# Side-chain swaps in a nanobody against an Entamoeba FERM domain-containing protein

The target, a FERM domain-containing protein from Entamoeba histolytica, or possibly one domain of it: MTKVVTMRIRFPKTYPVIYKTLRVDGELTVKASIEFIAEALHMPPEDGIGLYLPSAKKWLDNGTTLATYQEDIGEEVCLIHF

The starting nanobody: EVQLVESGGGLVQPGGSLRLSCAASGRTSNIDQMGWYRQAPGKGRELVAGIQVEDGETGYADSVKGRFTISRDNAKNTLYLQMNSLRPEDTAVYYCAFEDIIDIRGGPSYYKYWGQGTLVTVSS

Modelled complex:
Amino acid sequence: MTKVVTMRIRFPKTYPVIYKTLRVDGELTVKASIEFIAEALHMPPEDGIGLYLPSAKKWLDNGTTLATYQEDIGEEVCLIHF
Amino acid sequence: EVQLVESGGGLVQPGGSLRLSCAASGRTSNIDQMGWYRQAPGKGRELVAGIQVEDGETGYADSVKGRFTISRDNAKNTLYLQMNSLRPEDTAVYYCAFEDIIDIRGGPSYYKYWGQGTLVTVSS
């Protein structure tokens, strides 16, 4: 439970604009999480996709665990090209 | 685990209205969002309107904004699509879909439940 991260993911290219709720392992890095999210959603593999936090206007660092950002992720994040 | 049955399709003249219903049965406790999709002849299936279960946020394809309204009745476990000012290009089979919360802790798990579809034909 304490290592579970729940987050809302928006996909700006998708219509209509609604979010998906995900539960992910907080021990995963941001990079690994993006890979699992893409697999779960059957998205084509693409380089240059990251997690962006609009409220803080920053990209999450690919090498950092999701749990490190858990207080920040309580808001929405975006899965987008940088 | 979830069964969806659409109704309300039919033949209507341009400018007319239809109201689609989607009756859900089975276990819906893990549903994250609900939506209406459509598939015109020779085209892929496209998302028309969606609603989030938790907070009721709605979204619409640009082609239907201002004309279509998605809503739900929690007491009847039913999803609706009110379609006004219908055009011939709205002709399609309309599907409702319910989607689970995605949980990837034990490997990816993503379930989407579909109804059988209901045909809407807009023609003079």

The site centers on target strand residues Y19 to D25, together with R8, a loop carrying P16 to I18, and a helical patch around F36 to L41. The nanobody's CDR3 pairs with the strand backbone and reaches the helix, CDR1 meets target T21, and CDR2 faces target R8 and Y19. Numbering is sequential along each chain and follows no antibody scheme.

Every structure here is predicted, and every outcome comes from comparing modelled interfaces, with nothing measured. Swaps are always in the binder, and each variant is built on and judged against the reference, the best design so far.

## Q33->I

What happens when Q33->I puts a hydrophobic side chain in CDR1? Predicted affinity holds about level, and the starting design remains the reference. Glutamine touches target I18 and hydrogen-bonds to the Y19 backbone, whereas isoleucine rests against target V17 and K20. Binder D55 also loses its salt bridge to target R8. The new packing may offset these losses.

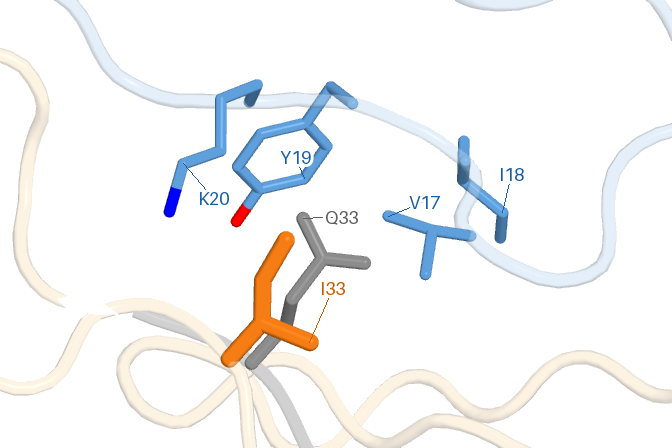
Q33->I beside target V17 to K20, with the old side chain gray, the new one orange and target residues blue. Only one of the repeated predictions is pictured each time, with dashes for its possible hydrogen bonds; the text follows the consensus of the predictions, so the two can differ.

## D32->T

How does the neighboring swap, D32->T, fare? It is predicted to diminish binding sharply. Aspartate hydrogen-bonds to both the backbone and side chain of target T21, and with threonine the model finds no reliable placement for the nanobody. A hydroxyl probably cannot replace the carboxylate here.

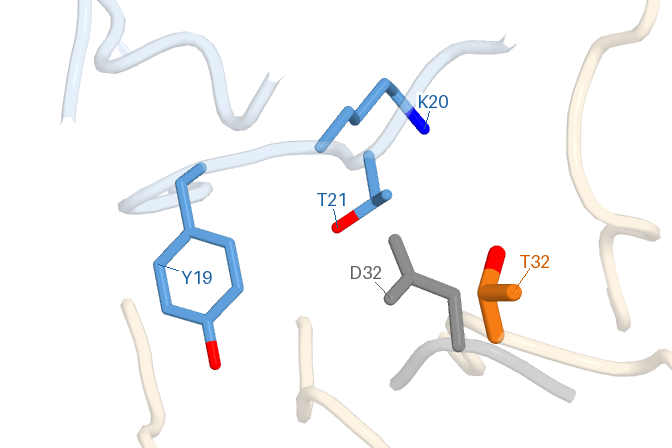
D32->T beside target Y19, K20 and T21.

## D103->R, R105->I, Y110->A

What follows from changing CDR3 with D103->R, R105->I and Y110->A? The variant badly underperforms in silico. In the reference, D103 grazes target R23, R105 lies against target V4, R23 and V24, and Y110 meets target L41. Shortening the latter two may cost packing, but the new complex is too uncertain to tell.

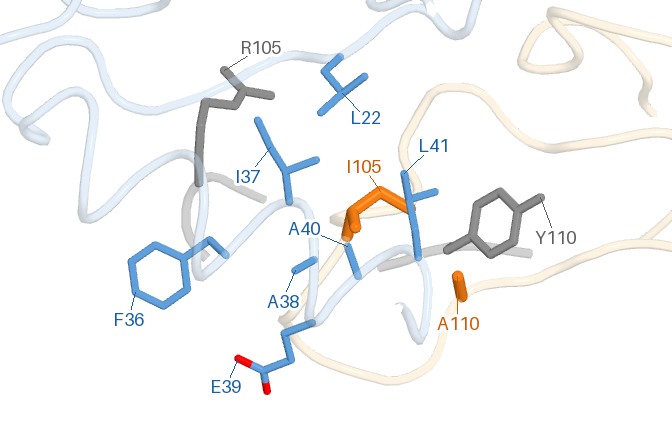
R105->I and Y110->A, overlaid on the reference pose, near target L22 and F36 to L41.

## G59->W

What does a large ring do in CDR2, through G59->W? The nanobody is less likely to bind, by the model. Glycine only brushes target P16, V17 and I18, and tryptophan yields no dependable pose. There may be too little room beside this loop.

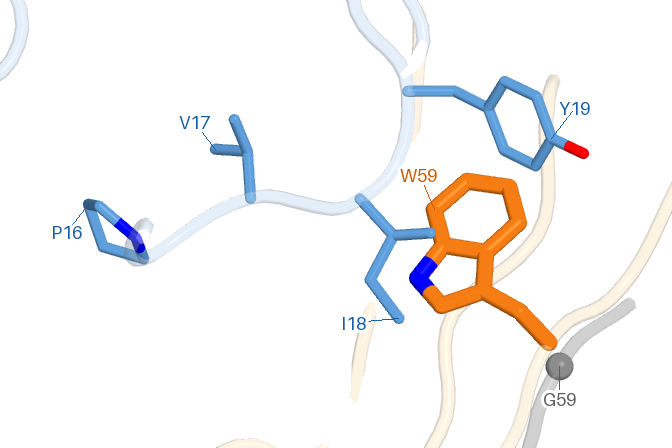
G59->W beside target P16 to Y19.

## D32->N, E57->L, T58->V, G59->S

And if D32->N in CDR1 joins E57->L, T58->V and G59->S in CDR2? Predicted affinity falls steeply, leaving the docking uncertain. The swaps remove the carboxylate facing target T21 and the salt bridge from binder E57 to target R10, while positions 58 and 59 have little contact to lose. The missing acids are plausible causes, though neither is isolated.

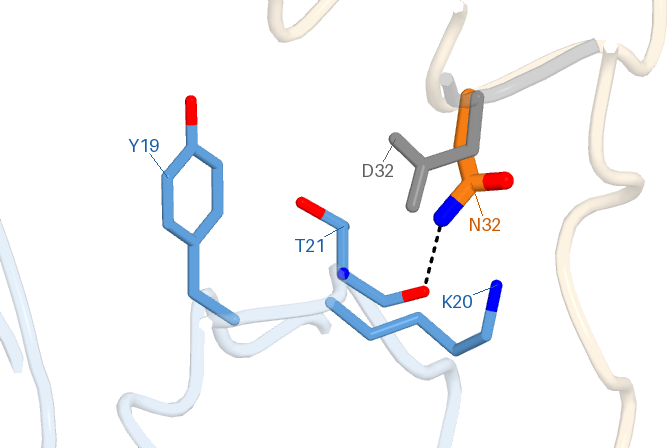
D32->N beside target Y19, K20 and T21.

## D32->E

Does length matter when D32->E keeps the charge? The modelled interaction is essentially unchanged, so the reference keeps D32. Glutamate preserves the hydrogen bonds to target T21 and also touches K20. Among other adjustments, binder E54 gains a hydrogen bond to target Y19 as binder D55 loses its bonds to target Y19 and R8. Set beside threonine, this suggests that the carboxylate matters more than its reach.

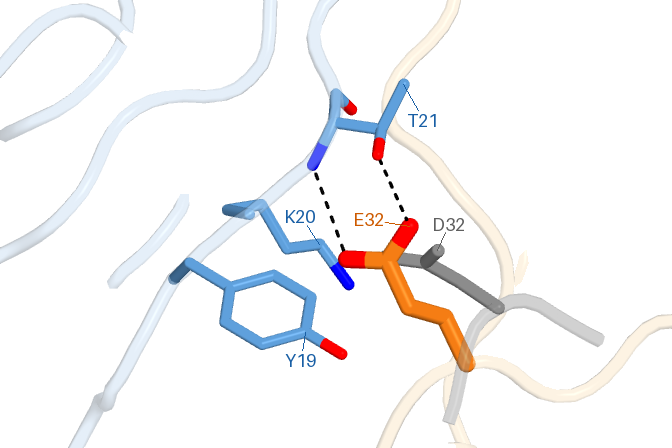
D32->E beside target Y19, K20 and T21.

## D32->R, Q33->L, I101->W, I102->L

How do CDR1 and CDR3 respond to D32->R, Q33->L, I101->W and I102->L? The model rates binding much less likely and settles on no clear arrangement. All four original residues meet the target strand, with binder I101 against target T21 and R23, and I102 against target K20, L22 and L41. Losing the acid at 32 could be enough, although the altered shapes may contribute.

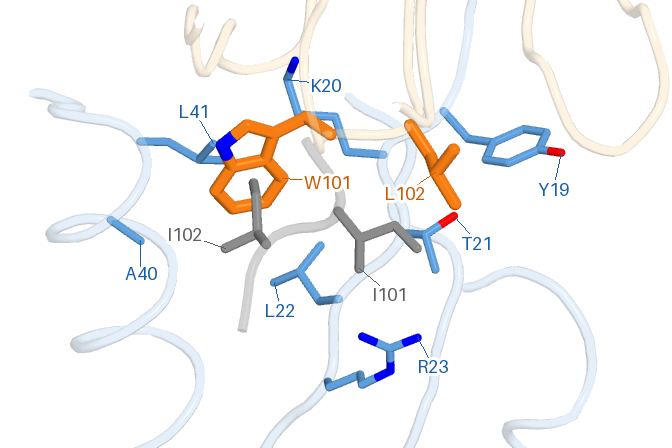
I102->L and I101->W, overlaid on the reference pose, near target Y19 to R23 and L41.

## T58->F

What about an aromatic side chain in CDR2, with T58->F? The modelled interaction gets weaker. Threonine scarcely reaches target I18, and the phenylalanine variant cannot be placed with confidence, so the contacts do not explain the decline.

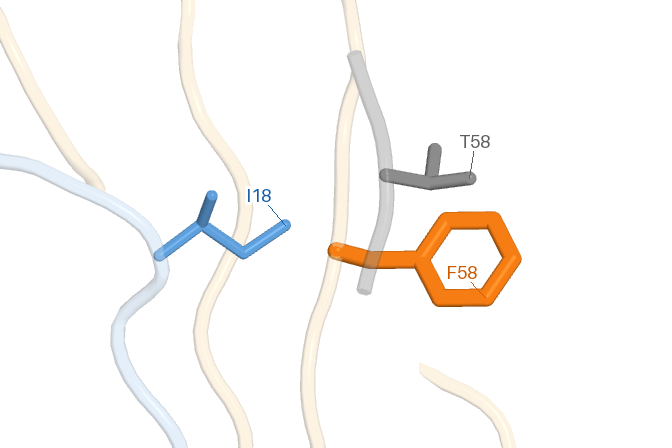
T58->F beside target I18.

## D103->I

What comes of removing a CDR3 charge through D103->I? The swap is predicted to boost binding, and this variant becomes the reference. Either side chain only skims target R23. Next door, however, binder I104 gains a backbone hydrogen bond to target D25 and packing against I37, while binder I102 lets go of target K20 and L41, and R105 of target V4. Isoleucine favors extended backbones, which may help CDR3 pair further along the strand.

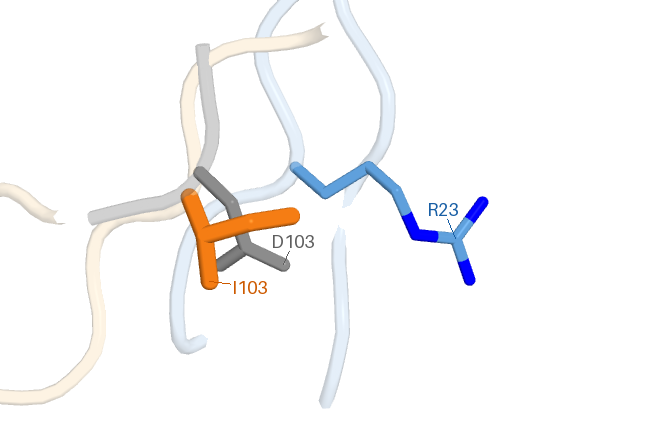
D103->I beside target R23.

## Q33->V, Q52->H, V53->A, G106->P

Where do Q33->V, Q52->H, V53->A and G106->P, spread over all three CDRs, lead? Predicted affinity rises, and all four pass into the reference. Proline nestles against target L28 and F36, where glycine hardly reaches F36. H52 keeps glutamine's packing on target Y19 but not its backbone hydrogen bond, and neither V33 nor A53 makes a lasting contact. Proline's packing and rigidity offer a possible explanation, but the gain belongs to the group.

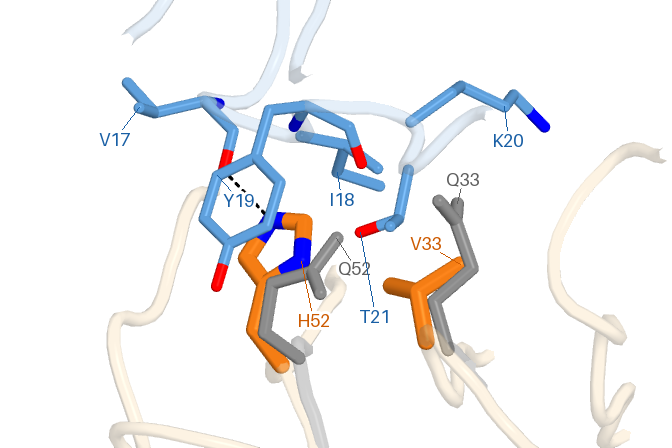
Q52->H and Q33->V beside target V17 to T21.

## V33->R, H52->Q, I103->D

What if V33->R accompanies two reversions, H52->Q and I103->D? This variant underperforms by a wide margin in silico and has no trustworthy pose. In the reference, H52 leans on target Y19, and I103 now sits against target R23. Undoing these may hurt, as may an arginine near target K20, but the effects cannot be separated.

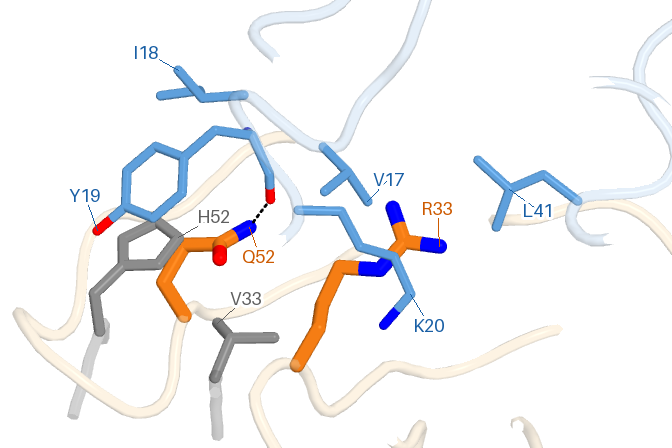
H52->Q and V33->R near target V17 to K20 and L41.

## V33->I, E57->R, D100->G

How does the combination of V33->I, E57->R and D100->G compare? It outperforms the reference in silico and replaces it. I33 reaches target V17 and K20, which valine does not. Position 57 trades a salt bridge with target R10 for one with E76 and lies along target I18 and Y19, despite the like charge of target R8 nearby. Position 100 has no stable contact either way. Together, the new interactions may outweigh the repulsion.

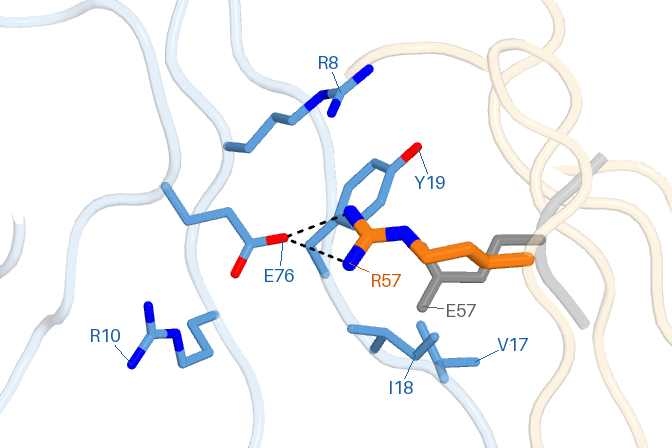
E57->R among target R8, R10, I18, Y19 and E76.

## H52->Q, E54->R, R57->A, I103->D

What is the effect of H52->Q, E54->R, R57->A and I103->D? The modelled interaction gets much weaker. Q52 hydrogen-bonds to the target Y19 backbone, but R54 puts a positive charge beside target R8 in place of a salt bridge, and A57 cannot reach target E76. Binder I104 also loses its backbone bond to target D25. The damage appears to span CDR2 and CDR3.

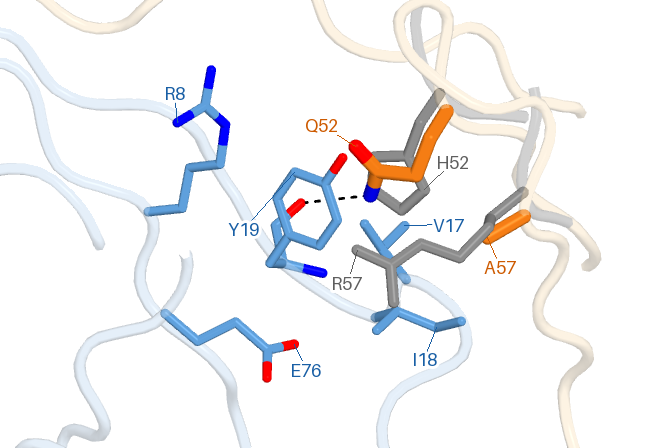
H52->Q and R57->A near target R8, I18, Y19 and E76.

## S29->D, H52->Q, E54->A, P106->G

What do S29->D, H52->Q, E54->A and P106->G do together? They are predicted to diminish binding greatly. Position 29 stays off the interface, Q52 only grazes target Y19, A54 loses the salt bridge to target R8, and G106 gives up target L28 and F36. Several losses probably add up.

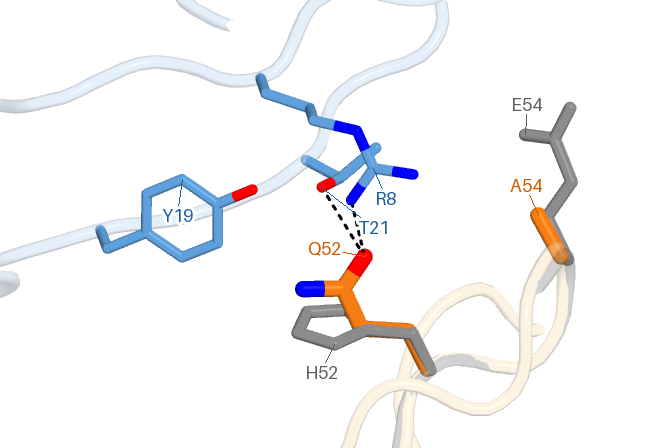
H52->Q and E54->A near target R8, Y19 and T21, with the reference overlaid on the new pose.

## E54->D

Does length matter for the CDR2 acid, in E54->D? Predicted affinity falls a long way. Glutamate pairs with target R8, whereas aspartate, one methylene shorter, holds no steady contact. Binder I33 also slips off target K20. Unlike position 32, this one seems to need a particular reach as well as charge.

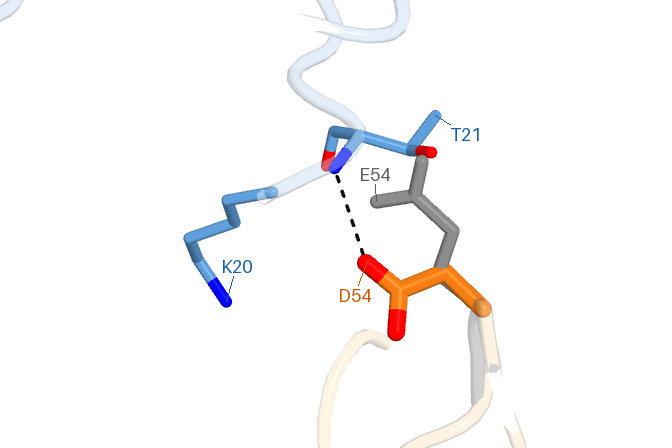
E54->D with target K20 and T21, the reference overlaid on the new pose.

## I33->R, H52->Q, I103->D, P106->G

How does I33->R fare alongside H52->Q, I103->D and P106->G? By the model, the nanobody is far less likely to bind, and no convincing complex emerges. The replaced residues supply packing across target V17 to K20, R23, L28 and F36, so the cause may be widely distributed.

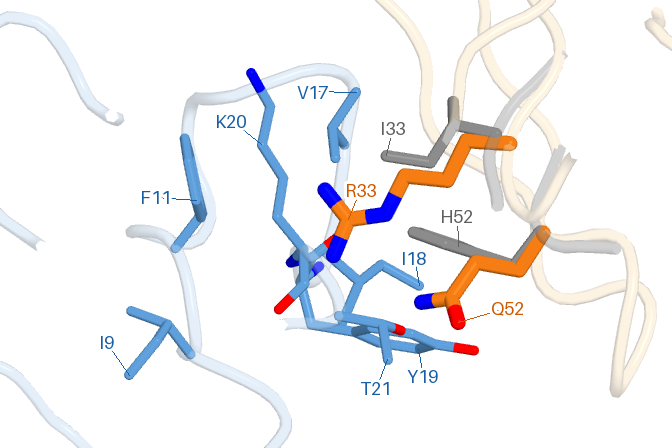
I33->R and H52->Q, overlaid on the reference pose, near target I9, F11 and V17 to T21.

## E54->W

What happens when E54->W offers target R8 an aromatic partner? The variant underperforms heavily in silico. Tryptophan can stack on arginine, but here it finds no lasting contact and the nanobody shifts. The salt bridges from binder D55 to target R8 and from binder R57 to target E76 also vanish, suggesting that E54 helps position CDR2.

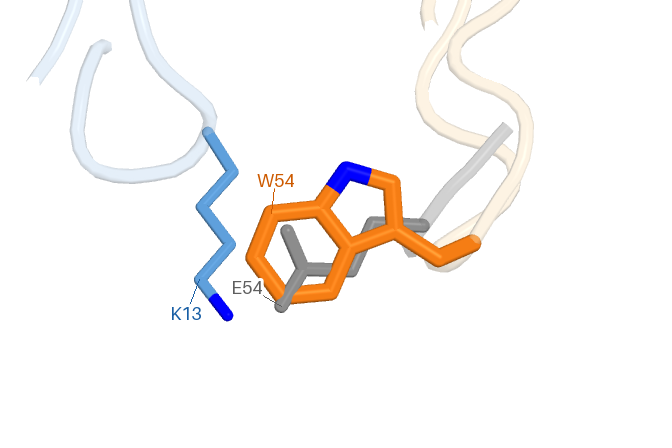
E54->W with target K13, the reference overlaid on the new pose.

## P106->L

What does a different hydrophobic residue do in CDR3, with P106->L? Predicted affinity falls sharply, and proline stays. Leucine fails to keep proline's contacts with target L28 and F36, although binder I102 picks up target A40. The ring's shape and backbone restraint likely matter more than hydrophobicity alone.

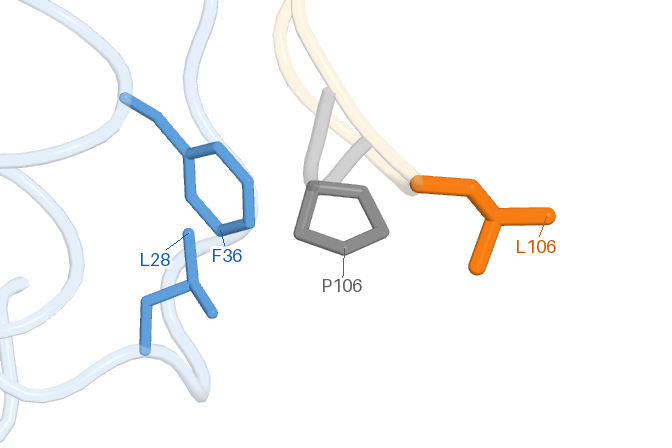
P106->L beside target L28 and F36.

## What this target wants from a binder

The best design carries Q33->I, Q52->H, V53->A, E57->R, D100->G, D103->I and G106->P. It far outperforms the start in silico, and its interface is predicted with confidence.

Its sequence: EVQLVESGGGLVQPGGSLRLSCAASGRTSNIDIMGWYRQAPGKGRELVAGIHAEDGRTGYADSVKGRFTISRDNAKNTLYLQMNSLRPEDTAVYYCAFEGIIIIRPGPSYYKYWGQGTLVTVSS

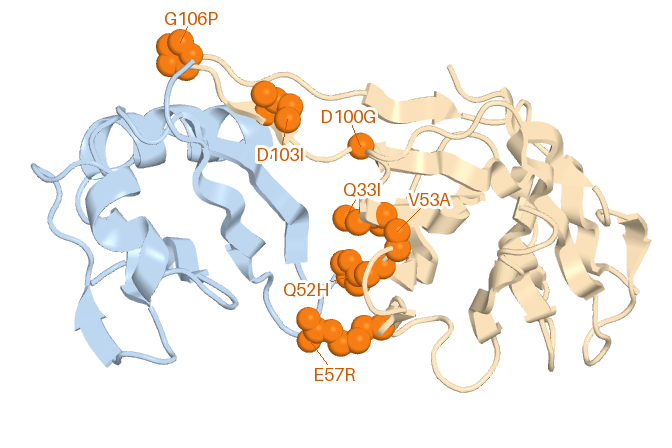
The final complex, with the target pale blue, the binder pale orange and side chains that differ from the start as orange spheres.

The predictions favor a hydrophobic CDR3 stretch, I101 to I104, whose backbone pairs with target T21, R23 and D25. Isoleucine in place of aspartate at 103 is the only gain traced to a single swap. Binder I104 covers target V24, F36 and I37, and proline is preferred at 106, against target L28 and F36.

Around this core, the model favors well-placed acids: aspartate or glutamate at 32 for target T21, and specifically glutamate at 54 for target R8. Binder D55 and E99 form salt bridges to target R8 and K20 respectively, though neither is varied. Binder I33, H52 and R57 cover target V17 to K20, with R57 also reaching target E76, but their support comes from combined swaps.

The predictions argue against removing the acid at 32, shortening or replacing E54, putting leucine at 106, or adding bulky aromatics at 58 or 59. Arginine at 33 is suspect too, though it appears only alongside other swaps.